Substitutions in a minibinder against gamma-glutamylcyclotransferase

The target was gamma-glutamylcyclotransferase from Spongiibacter.

Target sequence: MSTDQALLPVAVYGTLRQGQSNHHMLHGKTPLEQGWLEGFQLFDFGSHPAAVRGKSRLYVEIYSVSADELRRLDALEDYNPNRPARSLYLRETISSPSGAPCWIYLYNRPLHHRPIIASGRWQGPTTLR

Starting binder sequence: LEEILRELFKGMPRPERRRVARRLIFILDDLLEIAEAMGDEELYEEVDELFMVVENNYQEPFA

Modelled complex:
């Protein structure tokens, strides 16, 4: 199975979104598309969110990325394609809100008892207890 | 406990800090599973507190 496709855009839902702490990694780009995806569930880890496949909605912004940018995003997300079981997030192909293929980073570790973000749209960091 | 983590990461360059924090997360995941399997609520809460400190202070935000 090949995970090295033609460069696809990336759907982001957390700290990479406009106005969030890691957005700078997208080098000032504007989104190609934004909107709602079905089939995901969003969880709150305090300073960042984590999405998995699930029964709810997820709000995303879609950005074009260069090969170099994708490698840097993989590093940020701790995605190692040679050792997927040891990755915090996995990069997977999904359909954008308009149906176009794109990448997303989905959490690959236990969720434990983290709170659900029922709206499906991350609003930025929450206060740690 | 937070003081211990602060000393561990003191002076560490950000890439190294992230790498170490990520290794800690995997260890803490395992400890949480162990505590839950034992039914040890007190241990679970202590490990979870450490997990959240590491996740929120020493691992850069994701996704």
């Amino acid at each position: 199975m090949s995970t090295d496709q033609a460069l696809l855009p990336v759907a982001v839902y957390g700290t990479l979104r406009q106005g969030q702490s890691n957005h700078h990694m997208l080098h000032g780009k504007t989104p190609l598309e934004q909107g709602w995806l079905e089939g995901f569930q969003l969880f709150d880890f305090g300073s960042h969110p984590a999405a998995v496949r699930g029964k709810s909605r997820l709000y995303v912004e879609i950005y074009s990325v260069s090969a170099d940018e994708l490698r840097r995003l993989d590093a940020l997300e701790d995605y190692n394609p040679n050792r997927p079981a040891r990755s915090l997030y996995l990069r997977e192909t999904i359909s954008s809100p308009s149906g176009a293929p794109c990448w997303i980073y989905l959490y690959n570790r236990p969720l434990h008892h983290r709170p659900i973000i029922a709206s499906g749209r991350w609003q930025g960091p929450t206060t740690l207890r | 406990l937070e003081e211990i983590l602060r000393e561990l990461f003191k002076g560490m360059p950000r890439p190294e800090r992230r790498r170490v924090a990520r290794r800690l997360i995997f260890i803490l995941d395992d400890l949480l599973e162990i505590a839950e399997a034992m039914g040890d609520e007190e241990l679970y809460e202590e490990v979870d507190e450490l997990f959240m400190v590491v996740e929120n202070n020493y691992q850069e935000p994701f996704a």

Every structure and binding outcome here was predicted by computer, and none was measured in an experiment.

Candidate 1. With F51Y+E55Q in place, the target was predicted to be engaged better than by the starting binder. Both positions lay on the binder's third helix, against target F45. Y51 touched target H112 instead of R114, while Q55 kept the hydrogen bond to target H48 and added one to Y107. An amide can both donate and accept hydrogen bonds, which may have suited these neighbours. This became the parent sequence, on which the next substitutions were made.

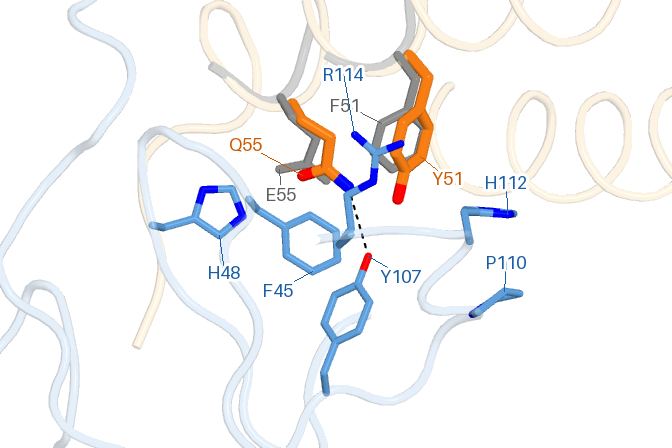
F51Y+E55Q beside target F45, H48, Y107 and H112, with old side chains gray, new ones orange and target residues blue. Only one of the repeated predictions is pictured each time, with dashes for its possible hydrogen bonds; the discussion ignores those that don't recur across predictions.

Candidate 2. Next we have Y58H+Q59K, which appeared in the model to enhance binding. Neither new side chain, late in helix 3, made steady contact, so local chemistry did not explain the gain. Elsewhere, binder R18 reached target L76 and binder P61 met target S47. Both substitutions were carried forward.

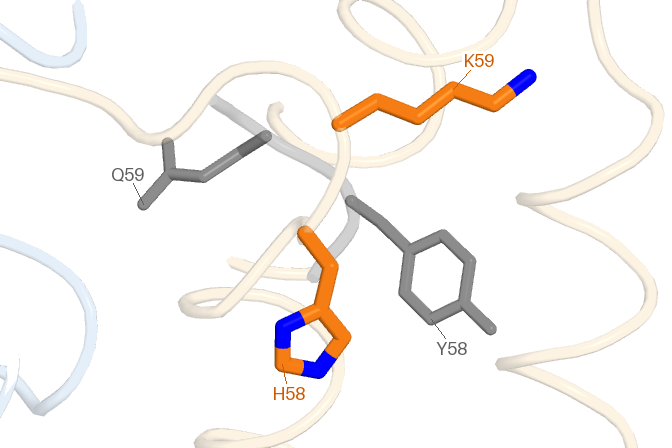
Y58H+Q59K, with the old binder laid onto the new pose and no target residue close enough to draw.

Candidate 3. With E33W+Q55Y, the modelled binder held the target much less firmly. W33, on helix 2, rested on target P110, which the glutamate had only grazed. Y55 still bonded to target Y107 but lost the hydrogen bond to H48, and binder Y51 came off target F45. The larger ring may have crowded this site, though W33 could also have contributed. The parent sequence stayed.

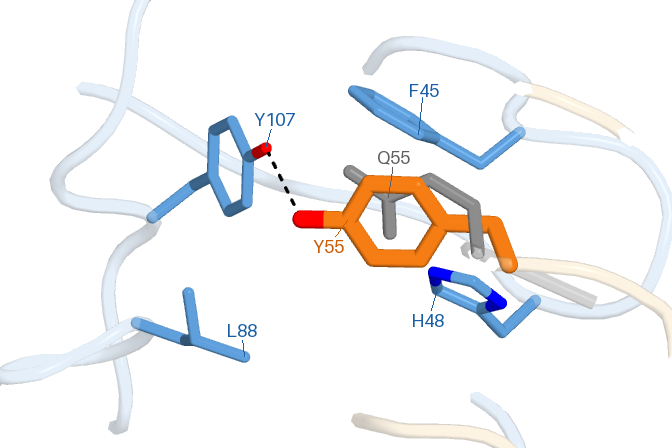
Q55Y among target F45, H48, L88 and Y107.

Candidate 4. The R14Y+R18K+V54A+N56Q variant probably bound more strongly, according to the prediction. Y14 and A54 had no steady contacts, and K18 kept the arginine's bond to the backbone of target L76. Q56 still touched target S47 but gave up the asparagine's hydrogen bonds there and to F45. The binder shifted, bringing its H58 onto target L88 and its K59 onto target T15. That repositioning may have been the benefit, and all four substitutions were kept.

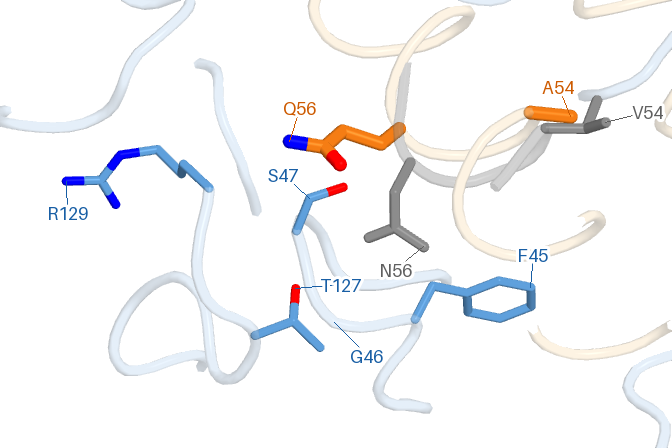
N56Q+V54A, shown with target F45, G46 and S47.

Candidate 5. Predicted affinity for L28M+Y51D+K59R+E60A went down. D51 formed a salt bridge with target R114 but gave up the tyrosine's packing on F45 and H112. R59 preserved the lysine's salt bridge to target E77, A60 lost a hydrogen bond to target S21, and position 28 stayed out of contact. The new charge pair may have been poor compensation for an aromatic ring, and the set was dropped.

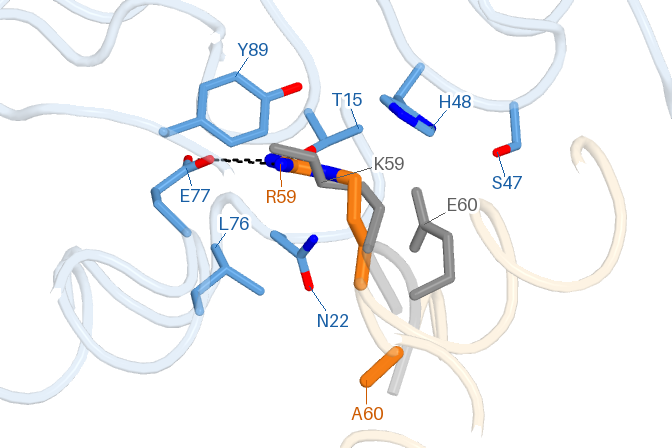
K59R+E60A near target T15, N22, H48 and E77.

Candidate 6. The binder bearing F26Q+H58L fell far short of the parent sequence in predicted binding. F26, on helix 2, had lain against target R86 and R109, whereas Q26 offered only a hydrogen bond to the R86 backbone. L58 touched target L88 as the histidine had. Arginines pack well against aromatic faces, so losing the ring was a plausible cost. Neither substitution was kept.

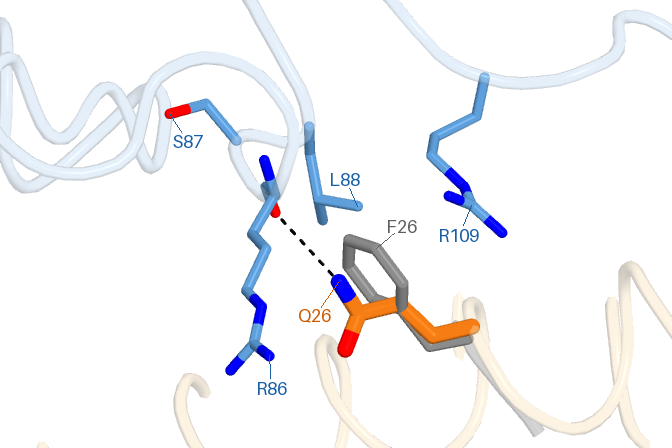
F26Q beside target R86, S87, L88 and R109.

Candidate 7. With Y51L+Q55M, the target was predicted to be engaged far worse than by the parent sequence. L51 lost target F45 and only brushed H112. M55 lay against target F45, H48 and Y107 but made neither of the glutamine's hydrogen bonds. Hydrophobic bulk alone apparently did not satisfy this patch, and the pair was discarded.

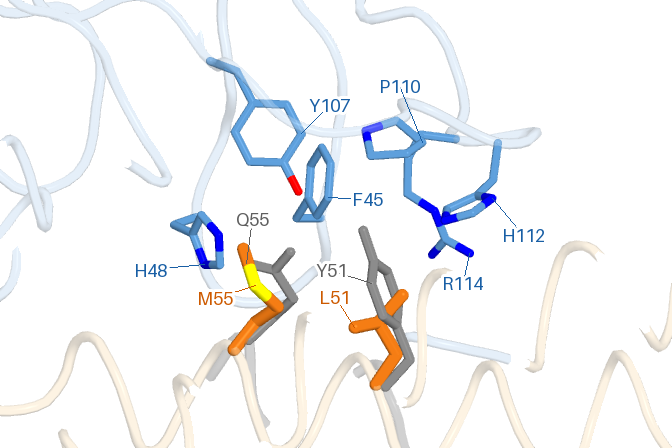
Y51L+Q55M facing target F45, H48, Y107 and H112.

Candidate 8. Here the model contained K18V+P61L, which appeared to impair binding. Valine, short and nonpolar, could not reproduce the lysine's bond to the backbone of target L76. L61, in the binder's tail, gained packing on target M25 and L76, but binder K59 and E60 lost their contacts with target T15 and S21. The new packing seemingly did not cover those losses, so the parent sequence remained.

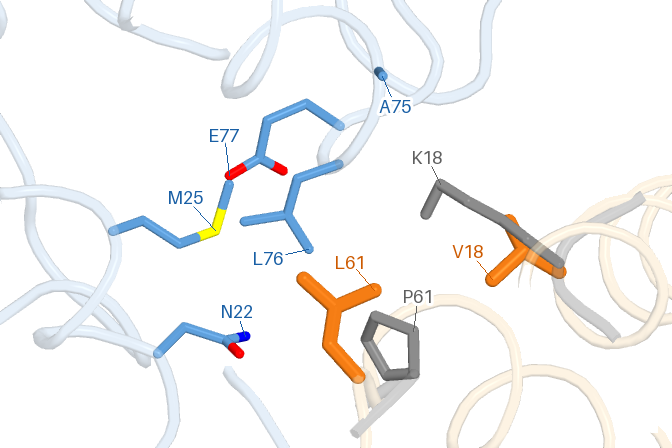
K18V+P61L near target N22, M25 and L76.

Candidate 9. With D29E+H58Y, the binder was computed to hold the target less firmly. E29, on helix 2, retained the salt bridge to target R109 but lost the packing on P110 and the hydrogen bond to H112, perhaps because it was one carbon longer. Y58 gained a hydrogen bond to target D78, while binder Y51 slipped off target F45 and H112. This pair was also set aside.

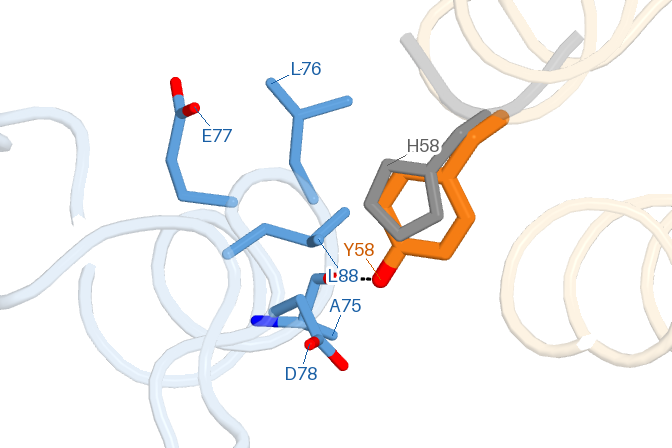
H58Y beside target E77, D78 and L88.

Candidate 10. The E33A+E36L+Q55N+K59L variant was expected to bind far less strongly. Position 33 remained marginal, and L36 lost the glutamate's hydrogen bond to target H113. The shorter N55 kept target H48 but no longer reached F45 or Y107. L59 touched target H48 and L76 but could not form the salt bridge to E77. Any of these losses could have mattered, and the set was rejected.

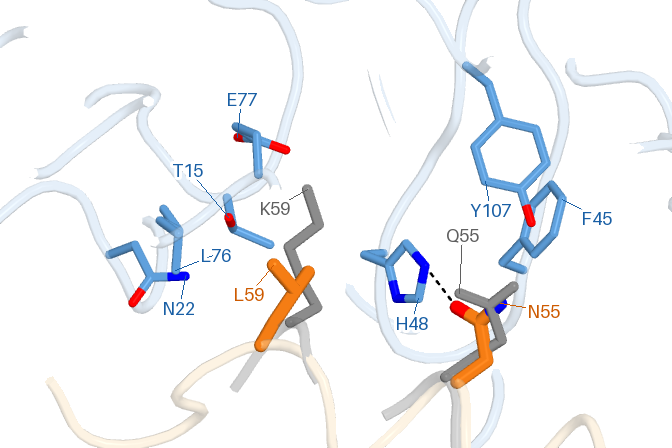
Q55N+K59L among target F45, H48, L76, E77 and Y107.

Candidate 11. Predicted affinity for P15K+R22Y went up. Both sat on helix 2, where position 15 made no steady contact before or after. Y22 gave up the arginine's salt bridge to target D78, yet packed on both D78 and R86 and kept a hydrogen bond to the R86 backbone. Binder H58 also gained a hydrogen bond to D78. A ring with a polar tip seemed to suit the spot, and this became the parent sequence.

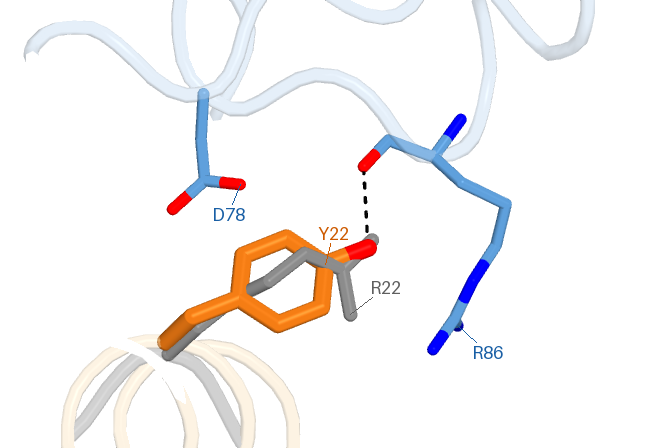
R22Y beside target D78 and R86.

Candidate 12. The binder bearing E2A+Y22S underperformed the parent sequence in the prediction. A2, on helix 1, lost only a glancing contact with target R129. S22 lost the tyrosine's packing and its bond to target R86, and binder H58 let go of target D78. Serine was probably too short to put its hydroxyl to the same use. Neither substitution was retained.

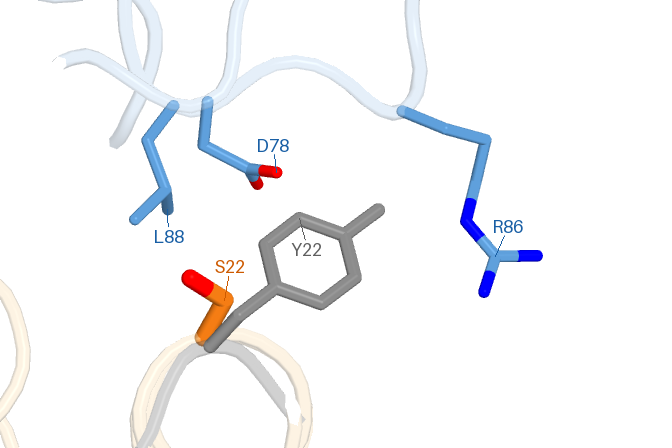
Y22S with target D78, R86 and L88.

Candidate 13. With I34E+E60A, the target was predicted to be engaged about as well as by the parent sequence. Position 34, on helix 2, made no steady contact either way. Binder E60 had already lost its bond to target S21 in candidate 11, and A60 merely brushed target N22. There was apparently little to lose, and the parent sequence stood.

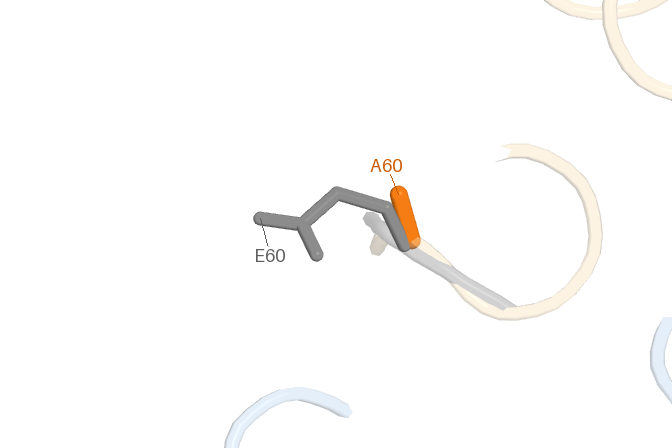
E60A, with no target residue close enough to draw.

Candidate 14. Modelling F26L+D29N+M52I+K59Y suggested that it severely impaired binding. No reliable pose emerged, so the new contacts were unknown. The substitutions removed the ring on target R86 and R109, the charges paired with R109 and E77, and the methionine on F45 and R114. The blame could not be divided among them, and none was kept.

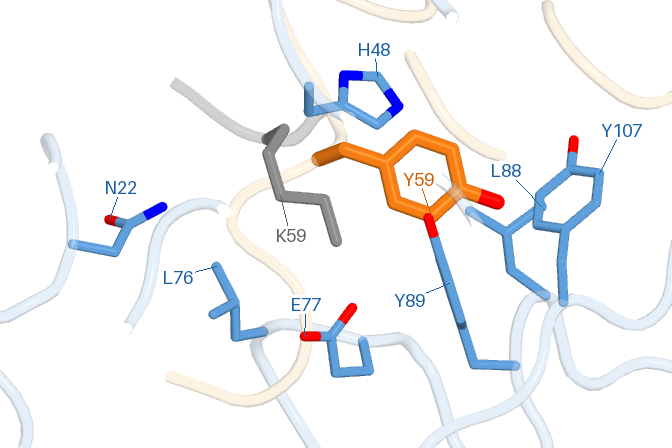
K59Y near target N22, H48, L76 and E77, with the variant laid onto the earlier design's pose.

Candidate 15. With Y22F+D29E+Y44F+Q56M, the binder's predicted hold on the target was much weaker. F22, lacking the hydroxyl, lost the bond to target R86, and E29 again failed to bond to target H112. F44 and M56 preserved the packing on target H113 and S47, respectively. The missing hydrogen bonds were plausible causes, although binder Y51 also left target F45. The parent sequence was retained.

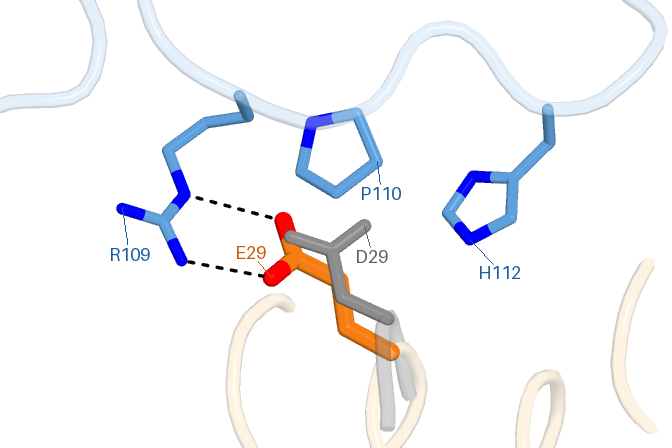
D29E beside target R109, P110 and H112.

Candidate 16. The I4R+L8A variant probably bound about as strongly as the parent sequence, going by the model. Neither helix 1 position made steady contact with the target before or after, which fitted the outcome. The pair was not carried forward.

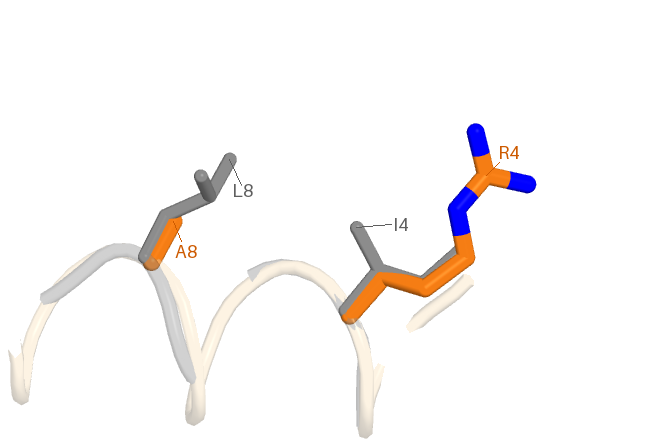
I4R+L8A, with no target residue near enough to show.

Candidate 17. Predicted affinity for Y44H+H58Q dropped sharply. On helix 3, Y44 had rested on target H113, while H58 had bonded to target D78 and packed on L88. The variant could not be placed with confidence, so the cause stayed uncertain, and it was discarded.

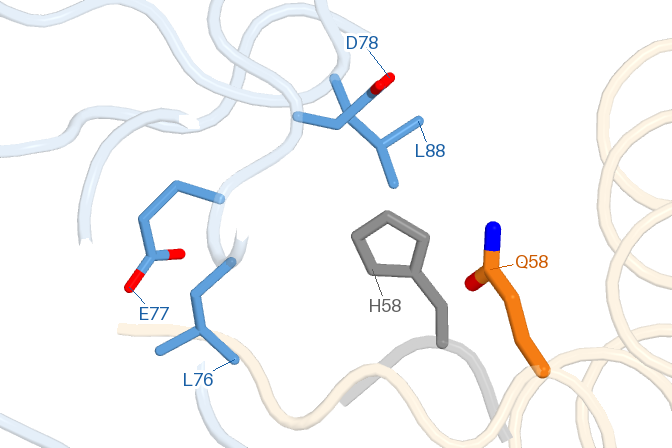
H58Q with target L76, E77, D78 and L88.

The best design overall was candidate 11, which also carried the substitutions of candidates 1, 2 and 4. It had a confidently modelled interface and far better predicted binding than the starting binder.

Final binder sequence: LEEILRELFKGMPYKERKRVAYRLIFILDDLLEIAEAMGDEELYEEVDELYMVAQQNHKEPFA

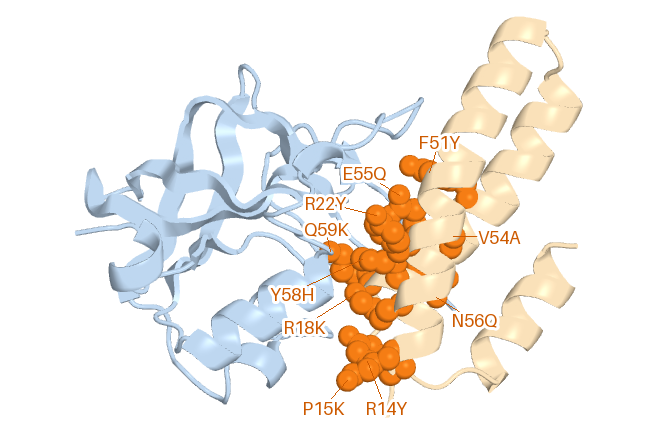
The whole final complex, with the target pale blue, the binder pale orange and side chains that differ from the start as orange spheres.

So what did this target want? Since substitutions always came in groups, the preferences at single positions were inferences. On helix 2, the predictions favored a long donor at 18 for the backbone of target L76, tyrosine at 22 for D78 and R86, an aromatic ring at 26 against R86 and R109, and a short acid at 29 joining R109 and H112.

On helix 3, they favored tyrosine at 51 against target F45 and H112, glutamine at 55 bonding to H48 and Y107, histidine at 58 between D78 and L88, and a positive charge at 59 for E77. Binder Y44 on target H113, and binder D48 and M52 on target R114, supported this face, though their individual worth was not established.

The predictions disfavored sets that removed the rings at 22, 26 or 51, lengthened the acid at 29, or replaced Q55 with something shorter, bulkier or nonpolar. Trading hydrogen bonds and salt bridges for hydrophobic packing generally fared badly, while binder positions 4, 8, 34 and 60 tolerated the substitutions tried on the final design.